The target was an HD domain-containing protein from Solirubrobacterales.

Target sequence: MKEELDTAAPLDGPLDGPVDAPLDGPLRSPEHMESDLRELTATVQNPHLRRLLGAVFGESTPTWASYREAPAAKRYHQAYRHGLLEHSLAVAQAVGAISATFPGIDRDVAVTGALLHDIGKLDTYDLRGGEISMSDQGRLHGEIALGYYRIRRTIERLGGFPSDLAQAVLHIILSHHGSLEHGSPVVPCTREATLVHMIDNLGGRLGSFDRLEKELPAGEHWSAYDKALGAGAYFPAPPGTERQAA

Starting minibinder: DEEPEITLRQAMLEVAILSVENQLEARDAKGDDDEERRRRLERRLRALRRELEAELAAQRAARRRRQ

Every structure and outcome here was computed, with effects on binding judged from predicted complexes and never measured.

We begin with S19R and N22S, both in the binder's first helix. Predicted binding was stronger. S19 had only rested against the target's loop residue P185, whereas the longer arginine also reached L180, packing against it and hydrogen bonding to its backbone. Serine at 22 kept the asparagine's hydrogen bond to the P185 backbone and traded contact with V186 for L180. The new hold on L180 probably helped, though neither edit can take the credit alone. This became the working design.

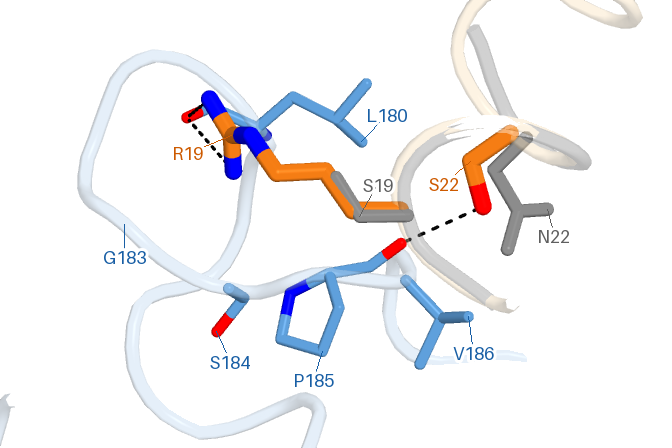
N22S and S19R beside the target's L180, P185 and V186, with old side chains gray, new ones orange and target residues blue. Dashes in these pictures mark polar contacts in a single prediction; some don't hold up in repeat predictions, and the text doesn't count them.

The next design combined A11F, R19V and S22V. Predicted binding was far weaker, and the binder had no reliable placement. A11 had sat against the target's Y148 and Y149, where a phenyl ring may not fit. Valines at 19 and 22 also have no side-chain groups to offer the target's backbone a hydrogen bond. The working design stayed as it was.

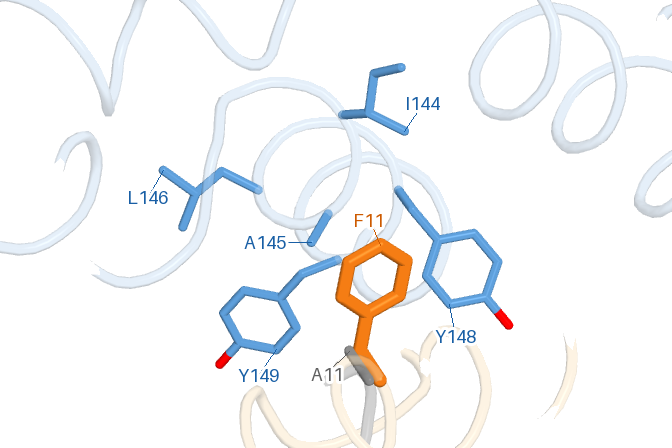
A11F laid onto the earlier design's pose, near the target's Y148 and Y149.

With L8A and E14R, again in the first helix, the modelled interface deteriorated sharply, leaving no trustworthy pose. L8 had packed against the target's Y149, while E14 had hydrogen bonded to Y148 and formed a salt bridge with R152. Alanine offers little packing surface, and arginine would set one positive charge beside another. Either could explain the loss, and both were dropped.

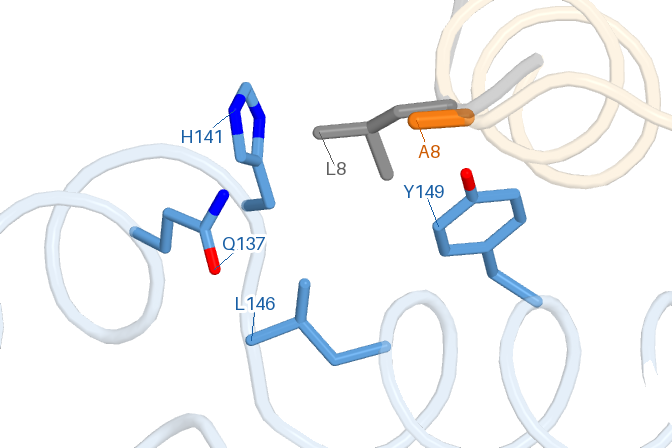
L8A laid onto the earlier design's pose, with the target's H141, L146 and Y149.

Then came I6R, L8F and L18Q, and predicted binding was much weaker. No dependable complex emerged, so we can only reason from the old contacts. I6, in the loop before the binder's first helix, had lain against the target's R152, R153 and E156, and an arginine there might be repelled by the two already present. The other edits put a bulkier ring where L8 met the target's Y149 and a polar group where L18 met V186. None was kept.

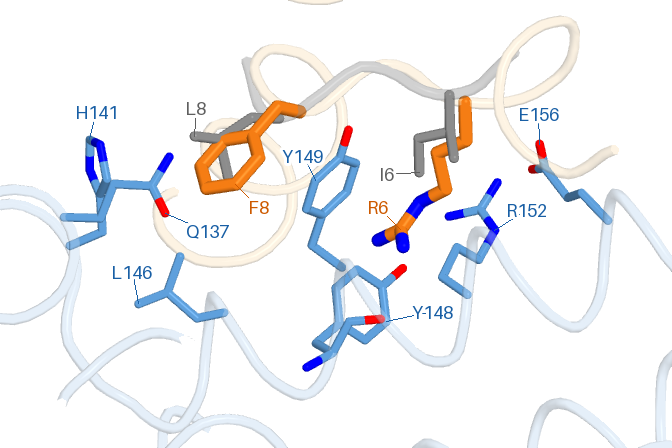
L8F and I6R laid onto the earlier design's pose, near the target's Y149, R152 and E156.

I6V with L18I left predicted binding essentially unchanged. V6 still touched the target's R152 and E156 and picked up Y149, but lost R153 and the backbone hydrogen bond to E156. The binder's E5 also stopped packing on R153. Meanwhile, I18 kept the target's V186 and added P185. Both positions apparently tolerated a similar branched hydrophobic residue, but the working design retained I6 and L18.

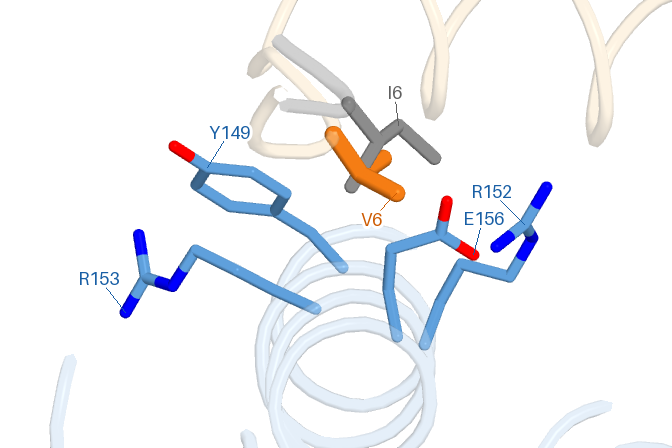
I6V beside the target's Y149, R152, R153 and E156.

For E5V, A11P and R19H, the modelled interface deteriorated severely and the binder's position became uncertain. Valine removed the charge with which E5, a loop residue, had paired with the target's R157. Proline, lacking a backbone amide hydrogen, may have distorted the helix where A11 met the target's tyrosines, and histidine has less reach than arginine toward L180. All were discarded.

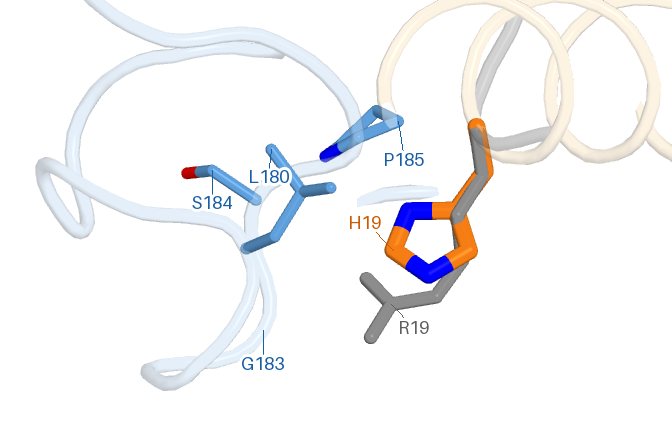
R19H laid onto the earlier design's pose, near the target's L180, S184 and P185.

The following design made M12V and E21Q in the first helix, and the modelled interface improved. Methionine had touched the target's H141 and A145, while the smaller valine touched only H141. Position 21 had no lasting contact before or after, and the binder's E5 lost both its packing on R153 and its salt bridge to R157. So the contacts did not explain the gain. Both edits entered the working design.

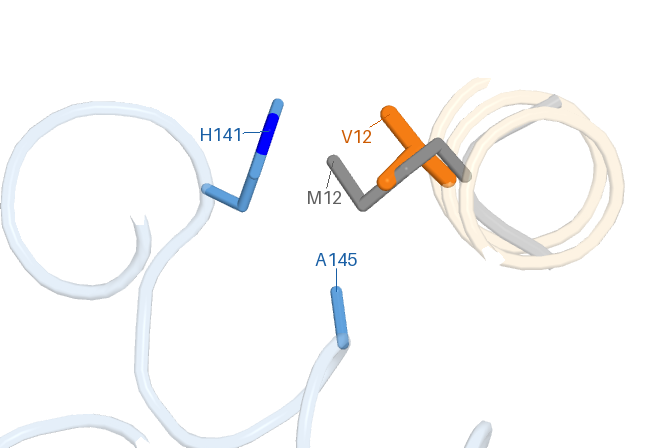
M12V beside the target's H141 and A145.

L8W and E14W made predicted binding far weaker, with no credible docking. The large indole ring may have been hard to accommodate where L8 had met the target's Y149. At 14, tryptophan removed the carboxylate that had engaged the target's Y148 and R152. The pair was set aside.

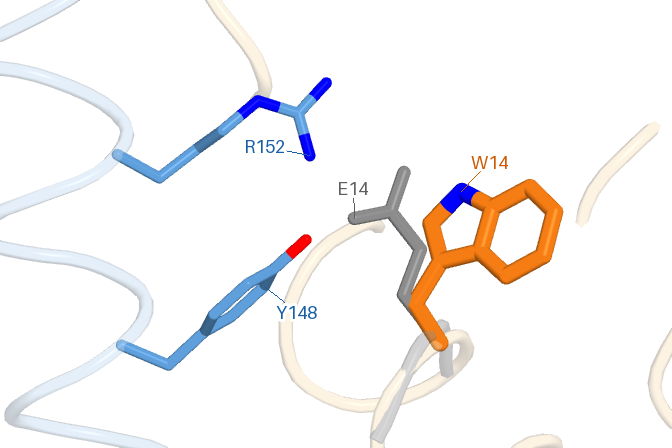
E14W laid onto the earlier design's pose, with the target's Y148 and R152.

Next were P4F, I6R and A11L. Here the modelled interface deteriorated greatly, and no pose could be trusted. P4, in the binder's opening loop, had rested on the target's R157, and replacing it may have loosened that loop. Arginine at 6 again faced a basic patch, and leucine added bulk where A11 met the target's Y148 and Y149. The causes could not be separated, and nothing was carried forward.

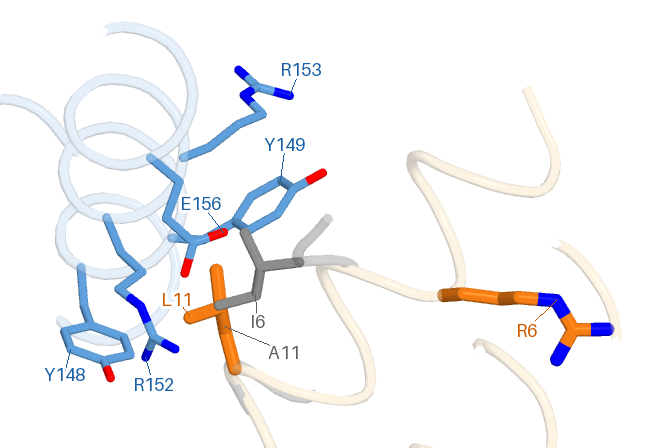
I6R and A11L laid onto the earlier design's pose, near the target's Y148, Y149, R152 and R153.

E2N and A58R made no real difference to predicted binding. E2, near the binder's tip, had only grazed the target's R157, and asparagine made no persistent contact. Position 58, in the second helix, did not engage the target as either residue. There was seemingly little to lose here, and the working design stood.

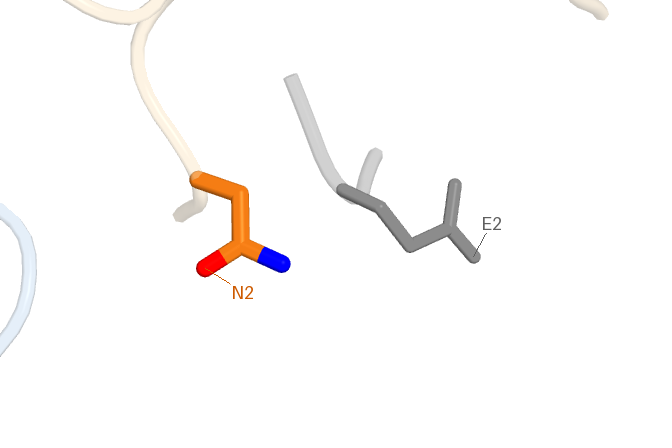
E2N, with the old binder laid onto the new pose and no target residue near enough to draw.

The modelled interface also held steady with R27M in the first helix and R49Q and Q59I in the second. None of these positions made sustained contact with the target, before or after. The binder's E5 regained its salt bridge to R157, but with no overall benefit, and this design was not adopted.

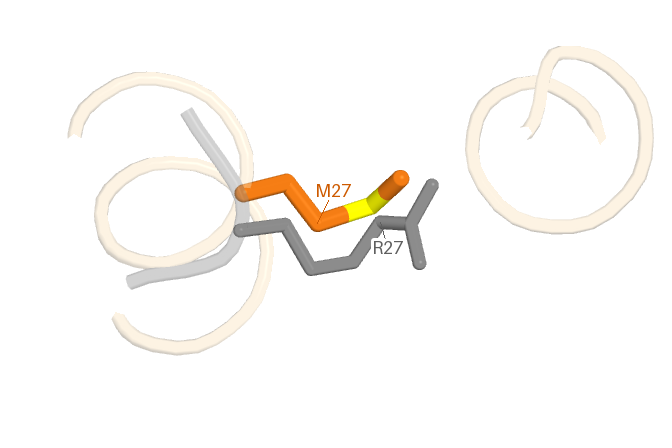
R27M, with no target residue close enough to be drawn.

After E2Q and Q23F, predicted binding was about the same. Q2 lost the glancing contact with the target's R157, and F23, in the first helix, leaned on L180 as glutamine had. The binder's E5 recovered both R153 and R157, again without a gain, which suggests those contacts were not decisive. Neither edit was retained.

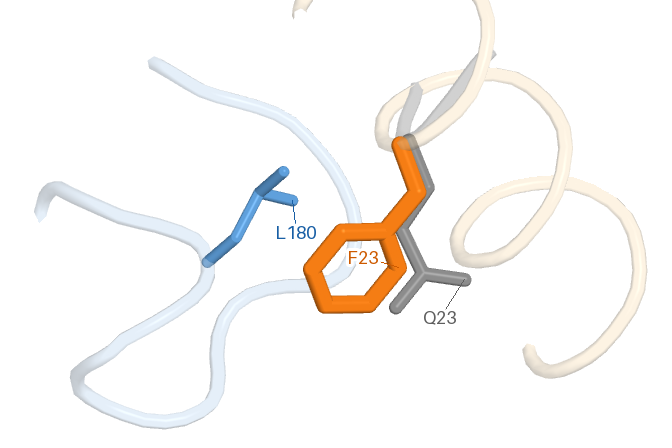
Q23F beside the target's L180.

A design with V12A, E14A and L18I gave far weaker predicted binding and no convincing placement. Since L18I had been tolerated alongside I6V, suspicion falls on the alanines. One trimmed the side chain that had touched the target's H141, and the other removed the group that had bonded to Y148 and R152. The working design was unaffected.

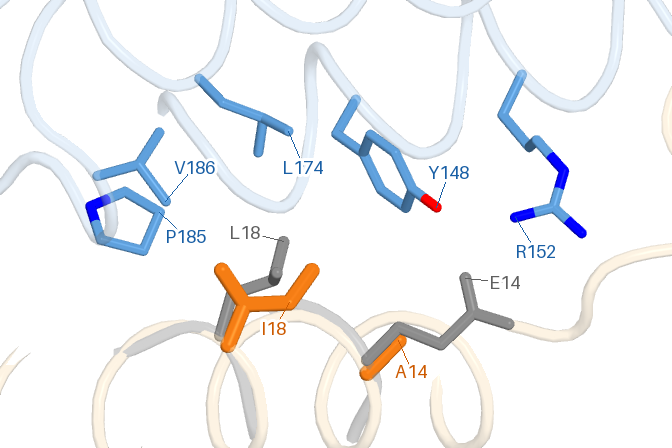
L18I and E14A laid onto the earlier design's pose, with the target's Y148, R152, P185 and V186.

I6M together with E14I caused the modelled interface to deteriorate drastically, again without a reliable pose. Methionine is more flexible than isoleucine and may have settled less well against the target's Y149, R152, R153 and E156. Isoleucine at 14 could supply neither the hydrogen bond to Y148 nor the salt bridge to R152. Every replacement of E14 had come with a large loss, though always alongside other edits. Both edits were dropped.

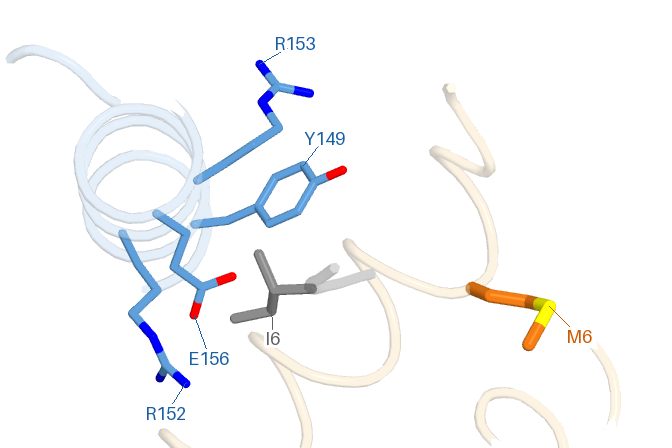
I6M laid onto the earlier design's pose, near the target's Y149, R152, R153 and E156.

With R19K and S22E, predicted binding was weaker. In the working design, R19 hydrogen bonded to the backbones of the target's L180 and S184 and packed on L180 and P185. Lysine kept the charge but only the P185 contact. E22 spread across the target's L180, P185, V186 and V187, yet lost the hydrogen bond to the P185 backbone. The extra packing apparently could not replace those bonds, so R19 and S22 stayed.

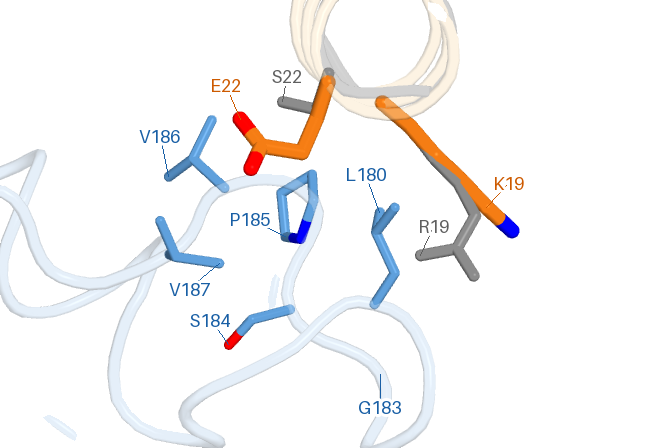
S22E and R19K beside the target's L180, S184, P185, V186 and V187.

A11S and V15Y, both in the first helix, made the modelled interface deteriorate markedly. S11 still touched the target's Y148 and Y149. Y15 kept A145 and P185, added I144 and a hydrogen bond to the G183 backbone, but lost Y148. Perhaps the ring was too large for the space valine had filled, or the serine hydroxyl was poorly suited to lying against the tyrosines. The new contacts did not earn this design a place.

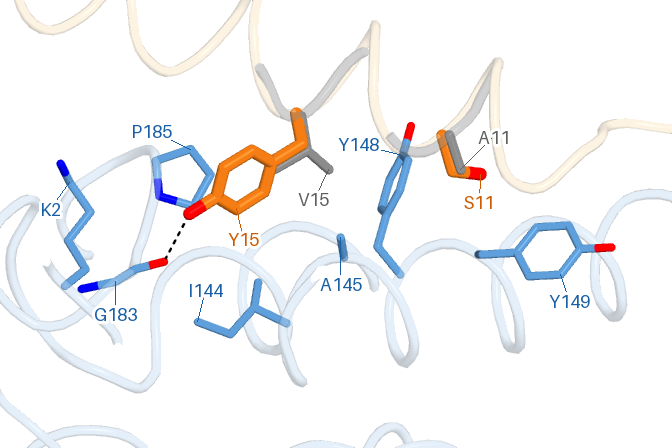
V15Y and A11S among the target's I144, A145, Y148, Y149, G183 and P185.

E53A, Q59I and R63F, all in the second helix, gave stronger predicted binding. None of these positions held a contact with the target, before or after. The binder's E5 regained its salt bridge with R157, but that had happened earlier without benefit, including in the other design containing Q59I. An indirect effect on the binder's fold is possible, but the contacts left the gain unexplained. These edits joined the working design.

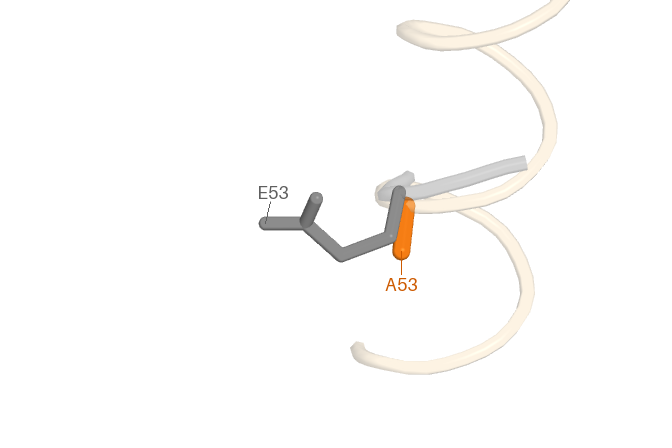
E53A, with no target residue near enough to be drawn.

That design was the best overall, carrying M12V, S19R, E21Q, N22S, E53A, Q59I and R63F. Its predicted binding was far stronger than at the start, and its interface was modelled with confidence.

Final sequence: DEEPEITLRQAVLEVAILRVQSQLEARDAKGDDDEERRRRLERRLRALRRELAAELAAIRAAFRRRQ

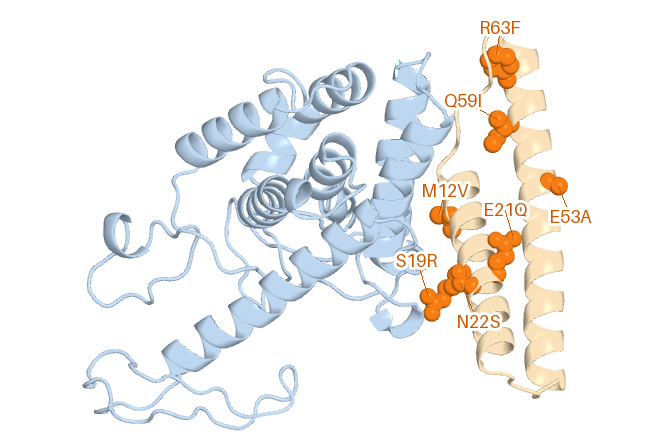
The whole final complex, with the target pale blue, the binder pale orange and side chains that differ from the start as orange spheres.

So what does this target want? The predictions favored an interface carried by the binder's first helix and the loop before it. In that loop, they favored isoleucine or valine at 6 against the target's Y149, R152 and E156, while the salt bridge from the binder's E5 to R157 appeared optional. Along the helix, they favored compact nonpolar residues: L8 against the target's L146 and Y149, A11 against Y148 and Y149, V12 against H141, V15 against A145, Y148 and P185, and leucine or isoleucine at 18 against V186. The preferred polar anchors were E14, for the target's Y148 and R152, and R19 and S22, for the backbone of L180 and P185.

The predictions argued against losing the carboxylate at binder position 14, placing arginine at 6, changing the size of L8, enlarging A11 or V15, and giving up the hydrogen bonds at 19 and 22, even for more packing. Because edits always came in groups, these preferences are inferred from combinations and remain unproven for any single position.